# Designing a nanobody against release factor A

The target is protein subunit release factor A from Chryseobacterium, possibly a single domain of it: MENKEELTNRLKNLLKRKEEFSILLENFNFQTKKEADQYIKNNQSKFDELKKITEEIREVKFLLMTPQEKNQYLEEQKKLKEKYSGN

The starting nanobody, numbered sequentially rather than by an antibody scheme: QVQLQESGGGLVQPGGSLRLSCAASGTPFSIYAVGWYRQAPGKERELVASIIINDLTYYAESVEGRFTISRDNVKNTLYLQMNSLKPEDTAMYYCRDNLYNSWGQGTQVTVSS

Computed backbone of the complex, before any changes:
Amino acid sequence: MENKEELTNRLKNLLKRKEEFSILLENFNFQTKKEADQYIKNNQSKFDELKKITEEIREVKFLLMTPQEKNQYLEEQKKLKEKYSGN
Amino acid sequence: QVQLQESGGGLVQPGGSLRLSCAASGTPFSIYAVGWYRQAPGKERELVASIIINDLTYYAESVEGRFTISRDNVKNTLYLQMNSLKPEDTAMYYCRDNLYNSWGQGTQVTVSS
């Protein structure tokens, strides 16, 4: 298990990498489905990497939480999932 | 063409919570990118949160961990849950569907001590 210092440094690096994708999202603005589909195909690896980075950021932030913070987070996610999922 | 209507804004104290809703009509939200943007007085409009293809959620660093974006495909509604609100979150909040560059009219959020 990574220590707090290692997790904090990992989080800093992940956030820096995430910022590199801001232009990808700003250019995602199209008038047709065909153009949007082509943009996704042309940038498939970048979208896949952004997804992995986003998931890893959330995982690292969770690991940096105190036990109390983790319990609050899990309770909030459960409430949001139940409220918005329409189950 | 999709039509978007935001609601749920208001005045709240720092540390408080609000939930914004955006109802889509005419057509459903697209699958490409739907999200929330905000514009404070004298500032440019900025991305707050987005749901992107394959259910990827993206948040601006300033709101990560405090805001949660979600959608209800049955009600065709996009949500933004805003917790731990700060004065710097004060802005007009806009719903957007990037496919047709469709925007709502906005809903005001004011966080004041």
């Amino acid at each position: 298990m990574e220590n707090k210092e290692e997790l904090t440094n990992r989080l800093k690096n992940l956030l820096k990498r995430k910022e590199e994708f801001s232009i990808l999202l700003e250019n995602f603005n199209f008038q047709t489905k065909k153009e949007a589909d082509q943009y996704i195909k042309n940038n498939q690896s970048k979208f896949d990497e952004l997804k992995k980075i986003t998931e890893e950021i959330r995982e690292v932030k969770f690991l940096l939480m105190t036990p109390q913070e983790k319990n609050q987070y899990l309770e909030e996610q459960k409430k949001l999932k139940e409220k918005y999922s329409g189950n | 063409q999709v039509q978007l209507q935001e609601s749920g804004g208001g005045l709240v104290q720092p540390g408080g919570s609000l939930r914004l809703s955006c109802a889509a009509s005419g057509t459903p939200f697209s699958i490409y990118a739907v999200g929330w943007y905000r514009q404070a007085p004298g500032k440019e409009r900025e991305l707050v949160a987005s749901i992107i293809i394959n259910d990827l959620t993206y948040y601006a660093e300033s709101v990560e961990g405090r805001f949660t974006i979600s959608r209800d495909n049955v009600k065709n509604t996009l949500y933004l849950q805003m917790n731990s609100l700060k004065p710097e979150d004060t802005a007009m909040y806009y719903c957007r569907d990037n496919l047709y560059n469709s925007w709502g009219q906005g809903t005001q959020v004011t966080v004041s001590s």

All structures and binding outcomes here are computed, and none has been measured.

## CDR2 and the helical surface

Step 1 makes I53L and L56F, and predicted affinity rises. In the binder's CDR2, L53 keeps its contact with target I40 and adds F47, while F56 stays against target L50 and K51 but leaves T54. Binder D55 gains a salt bridge to K51, and binder Y100 loses target Q31. Closer hydrophobic packing beside a charge pair may explain the gain, though neither mutation can be credited alone. Both enter the working design.

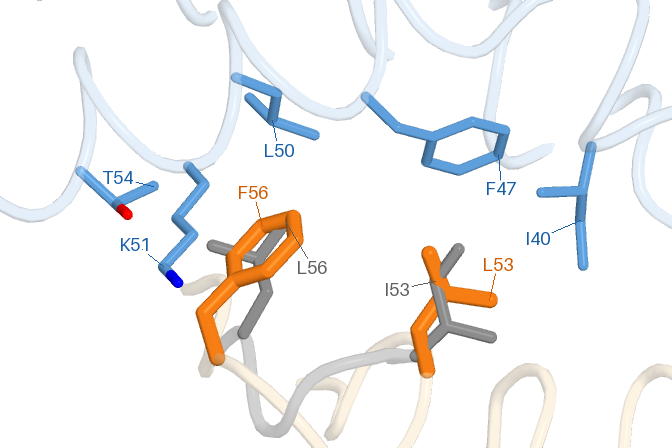
I53L and L56F near target I40, F47, L50, K51 and T54, with old side chains gray, new ones orange and target residues blue. In every panel, a dashed line is a polar contact in that particular model; the text goes by what most predictions agree on, which may be fewer bonds.

Step 2 tries D55Q and T57H, which are expected to lose to the working design on binding. Neutral glutamine gives up the salt bridge and only grazes target K51. Position 57 trades marginal contact with target T54 and R58 for marginal contact with L25. The lost charge pair is a plausible cause, and both mutations are dropped.

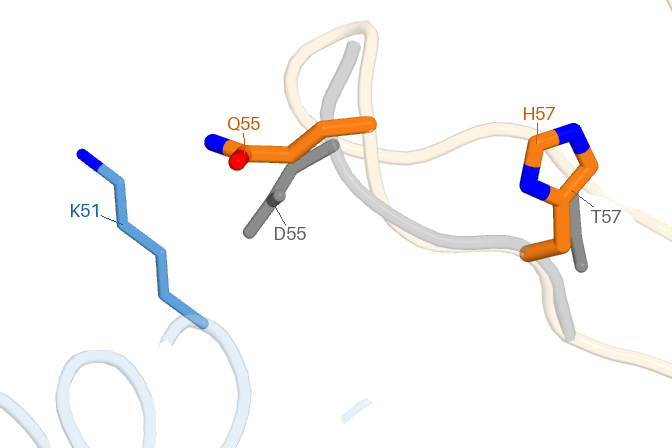
D55Q and T57H near target K51, with the old binder laid onto the new pose.

Step 3 combines D55G and F56Y, and the prediction is much weaker binding. No reliable pose emerges, so we can reason only from the old contacts. Glycine removes the charge facing target K51, and tyrosine adds a hydroxyl to a ring that lay against target L50. Neither is kept.

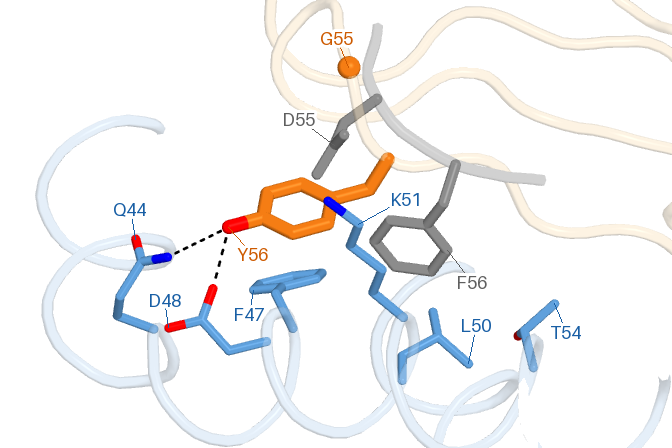
D55G and F56Y near target F47, L50, K51 and T54.

## The patch around target F28 and I40

Step 4 introduces Y32D and Y58Q: a large predicted impairment, with no dependable pose. Y32 in CDR1 covers target F28, A36, D37 and I40 and hydrogen-bonds to D37, so an aspartate would remove packing and bring like charges together. Y58 in CDR2 covers target K18, L25 and L50. Both tyrosines stay.

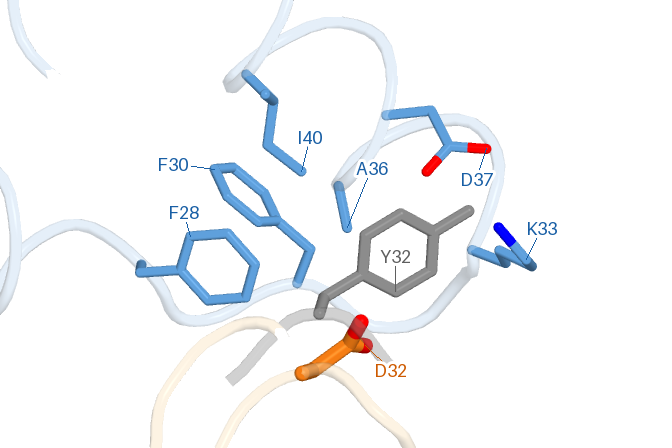
Y32D near target F28, K33, A36, D37 and I40.

Step 5, L53N with N101D, gives a large loss of predicted affinity. Polar N53 still meets target I40 but loses F47, and binder D55 stops packing against K51. In CDR3, D101 keeps only a trace of the contact with target N29. A polar amide probably suits the oily I40 and F47 surface poorly, and the pair is discarded.

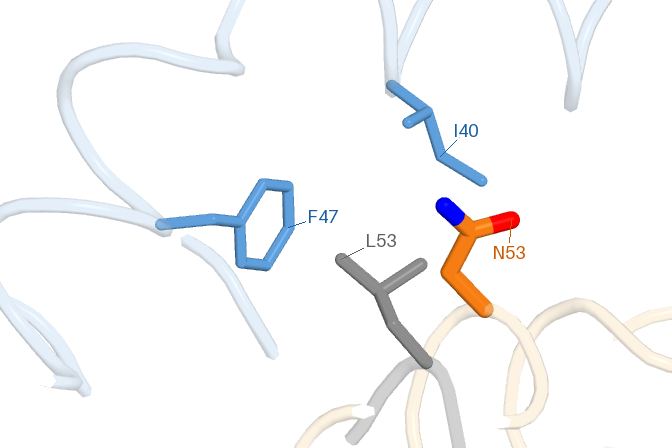
L53N near target I40 and F47.

Step 6 pairs Y32F with L99F and falls far behind the working design in modelled binding. Phenylalanine at 32 cannot hydrogen-bond to target D37, and at 99 it puts a rigid ring where CDR3 leucine rested on target T32 and K33. The pose is too uncertain to show which matters, and neither is retained.

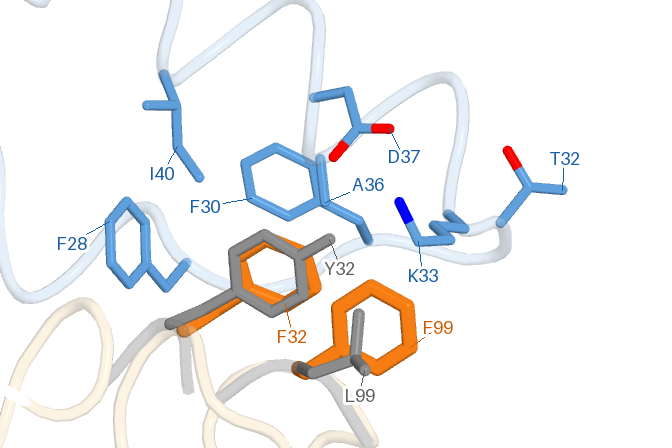
Y32F and L99F near target F28, T32, K33, D37 and I40.

Step 7 makes I52V and L99F, a variant predicted to bind much worse, again without a trustworthy pose. Valine shortens the CDR2 side chain that spans target L25 and F47. L99F is common to this step and the previous one, which casts suspicion on it without isolating it. Both mutations are set aside.

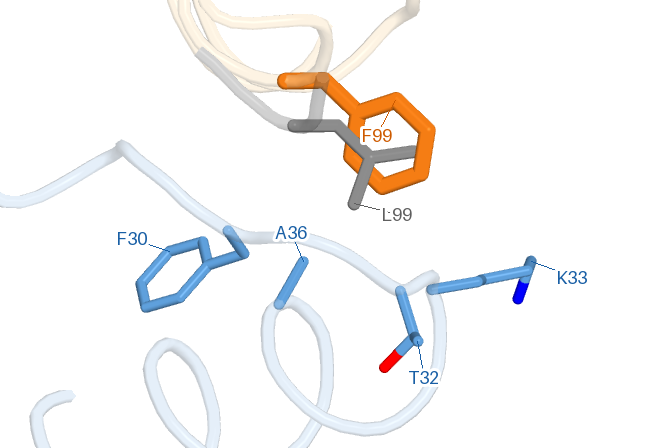
L99F near target F30, T32, K33 and A36.

## CDR3 and the target's loop, with CDR2 alongside

Step 8 tests I52N and N98H: computed binding is much impaired, and the model cannot place the binder with confidence. Asparagine would put a polar group between target L25 and F47. Histidine replaces the CDR3 amide that hydrogen-bonds to the backbone of target F28. The working design is unchanged.

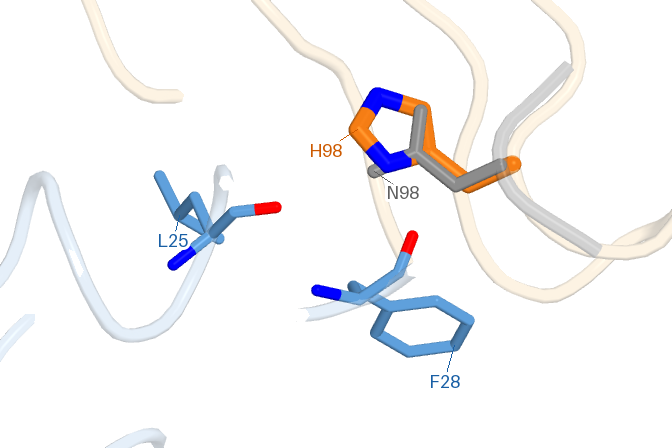
N98H near target L25 and F28.

Step 9 brings Y59R and L99V, and predicted affinity drops sharply, with no settled pose. Position 59 in CDR2 bonds to target K18 through its backbone, which arginine could still do, although it adds positive charge near that lysine. Valine may be too short to cover target T32 and K33. Neither is adopted.

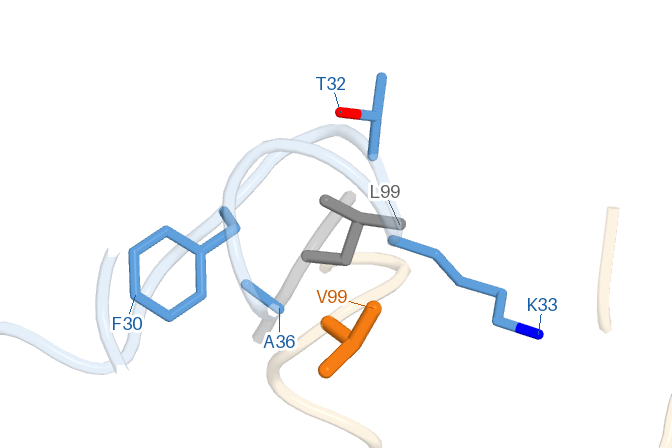
L99V near target F30, T32, K33 and A36.

Step 10, Y58N with N98W, is predicted to bind less well than the working design. N58 hydrogen-bonds to target K18 but gives up the ring's packing on K18, L25 and L50. W98 lies against target F28 and bonds to the backbone of L25. Binder Y100 regains target Q31 as L99 loses T32. The new contacts apparently do not repay the lost ones, and the pair is dropped.

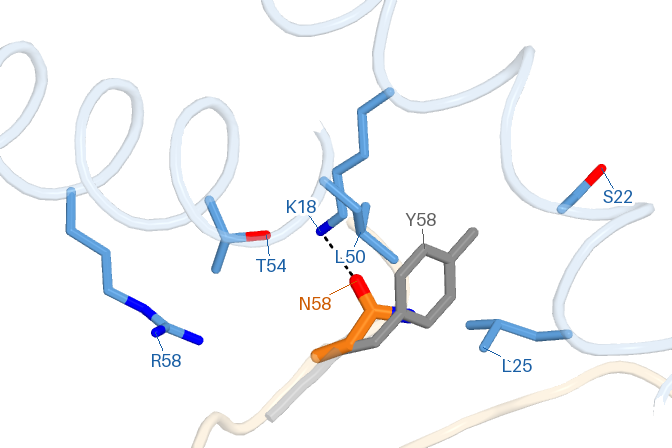
Y58N near target K18, S22, L25 and L50.

Step 11 makes F56I and L99Q, and the prediction is far poorer binding with no credible pose. Isoleucine offers target L50 and K51 less surface than a ring does, and glutamine makes the contact with target T32 and K33 more polar. Leucine remains at 99 and phenylalanine at 56.

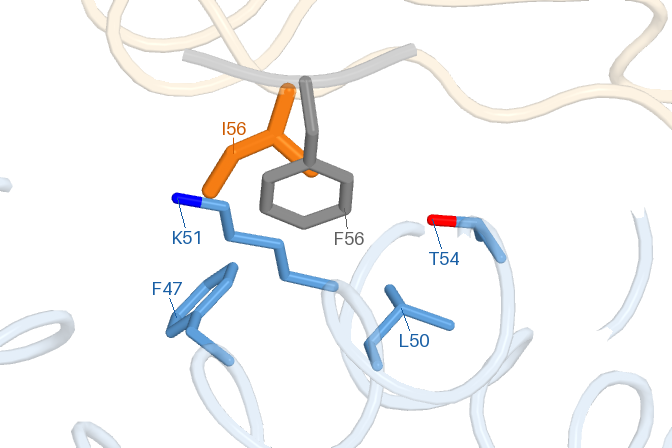
F56I near target F47, L50, K51 and T54, with the variant laid onto the earlier design's pose.

## The hydrophobic face under CDR1 and CDR2

Step 12 tries I52N and L53I: a severe predicted impairment, with the pose unresolved. Both positions normally touch target F47. Because isoleucine at 53 was compatible with a pose in the starting design, the polar residue at 52 is the likelier culprit. Neither goes forward.

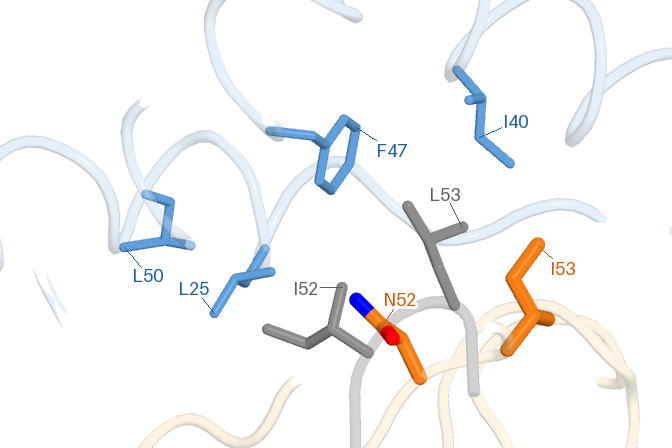
I52N and L53I near target L25, I40, F47 and L50, with the variant laid onto the earlier design's pose.

Step 13 combines Y32T and D55E, for a steep fall in predicted affinity. The binder shifts, and its small threonine retains only target F28 from the tyrosine's broad footprint. The new glutamate loses target K51 and sits near the target's own E55, where repulsion is expected. Keeping a charge evidently need not keep a salt bridge. Both are rejected.

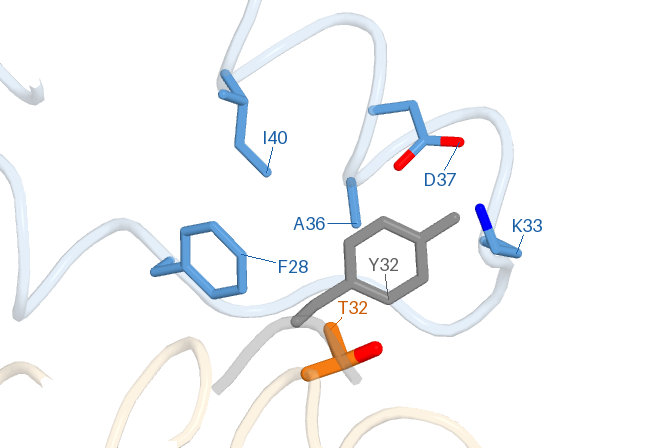
Y32T near target F28, K33, A36, D37 and I40.

Step 14, Y32F with Y58L, is expected to lose on binding to the working design. F32 packs against target K33, A36, D37 and I40, but loses F28 and the hydrogen bond to D37. L58 holds target K18 and L25 but no longer reaches L50. Hydrophobic replacements seem to preserve only part of what these tyrosines do, so the tyrosines stay.

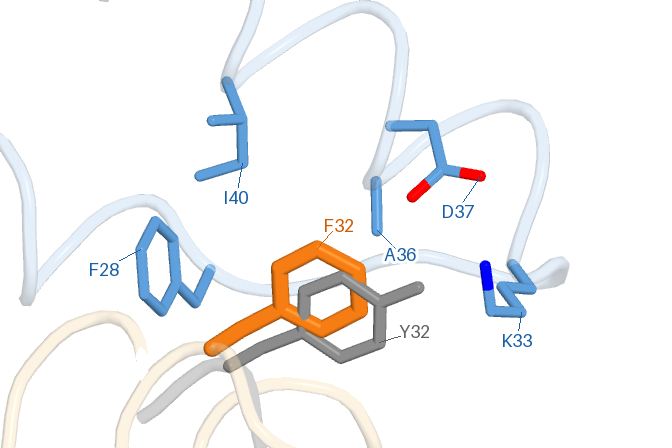
Y32F near target F28, K33, A36, D37 and I40.

## The region around target L25 and F30, and the CDR2 edge

Step 15 makes A33V and N98G, and the variant is predicted to bind better. In CDR1, valine keeps target F28 and also reaches L25. G98 exchanges the side-chain bond to target F28 for a backbone-to-backbone bond with F30. In the framework, binder Y37 meets target E26 and binder E64 pairs with K61. Binder Y58 gains target S22, although L53 loses F47. A fuller side chain at 33 and more room at 98 may let the surfaces settle together. Both mutations join the working design.

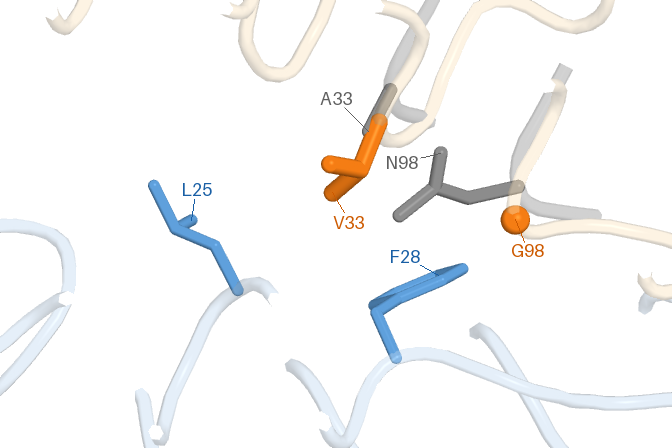
A33V and N98G near target L25 and F28.

Step 16 introduces N54G and T57L: a predicted impairment of binding. Neither CDR2 position holds the target firmly before or after, so their own contacts do not explain it. Binder D55 loses its salt bridge to target K51 and Y58 loses S22, while binder E61 gains a bridge to K61. An indirect change in loop shape is possible, and the mutations are not kept.

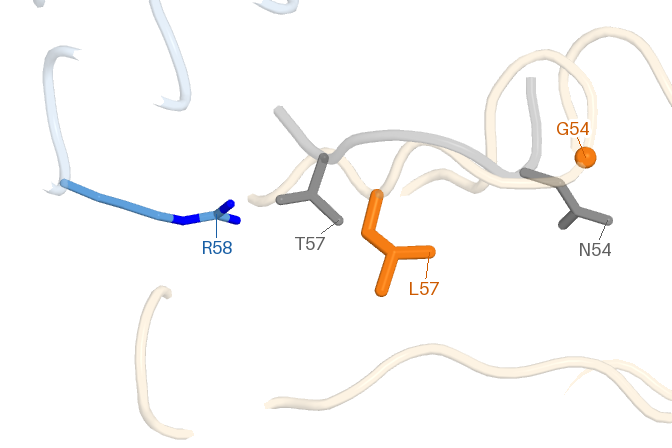
N54G and T57L near target R58.

Step 17 makes G98M and Y100M, and predicted affinity falls heavily. In the working design, both positions form backbone hydrogen bonds with target F30, and Y100 rests on Q31. M98 packs against target F28 instead, and M100 has no lasting contact. Binder V33 also loses target L25. CDR3 appears to lose its backbone pairing, and new contacts with target R58 do not compensate. The pair is discarded.

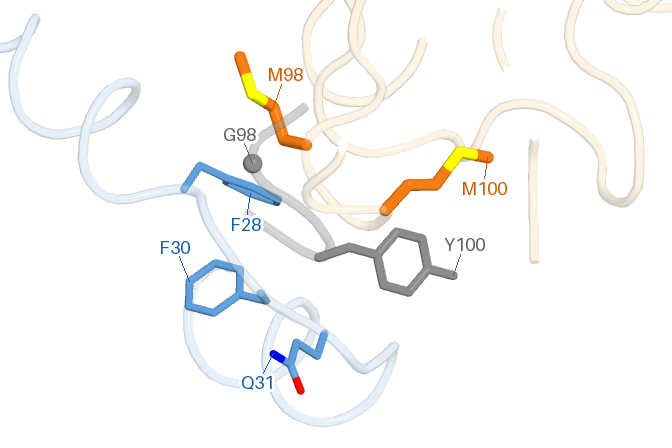
G98M and Y100M near target F28, F30 and Q31.

## What this target wants

The best design is that of step 15, carrying A33V, I53L, L56F and N98G: QVQLQESGGGLVQPGGSLRLSCAASGTPFSIYVVGWYRQAPGKERELVASIILNDFTYYAESVEGRFTISRDNVKNTLYLQMNSLKPEDTAMYYCRDGLYNSWGQGTQVTVSS

It is predicted to bind far better than the starting nanobody, with moderate confidence in the modelled interface.

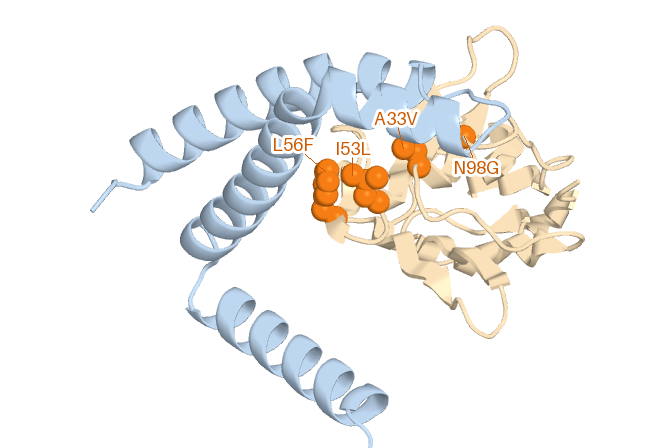
The whole final complex, with the target pale blue, the binder pale orange and side chains that differ from the start as orange spheres.

Because mutations came in pairs, preferences at single positions remain inferences. The predictions favor hydrophobic cover for target L25, F28, I40, F47 and L50, supplied by binder V33, I52, L53 and F56. They favor tyrosine at binder 32 and 58, where a ring packs broadly and can also hydrogen-bond, to target D37 and E19 respectively. At the edges, they favor binder D55 facing target K51 and binder E64 facing K18 and K61.

Along the target's loop, the preferred CDR3 has glycine at 98 and tyrosine at 100, both bonding to the backbone of F30, and leucine at 99 against T32 and K33. The predictions argue against polar residues at 52 and 53, bulky ones at 98, and replacing Y32, D55, Y58 or L99, even with close chemical relatives.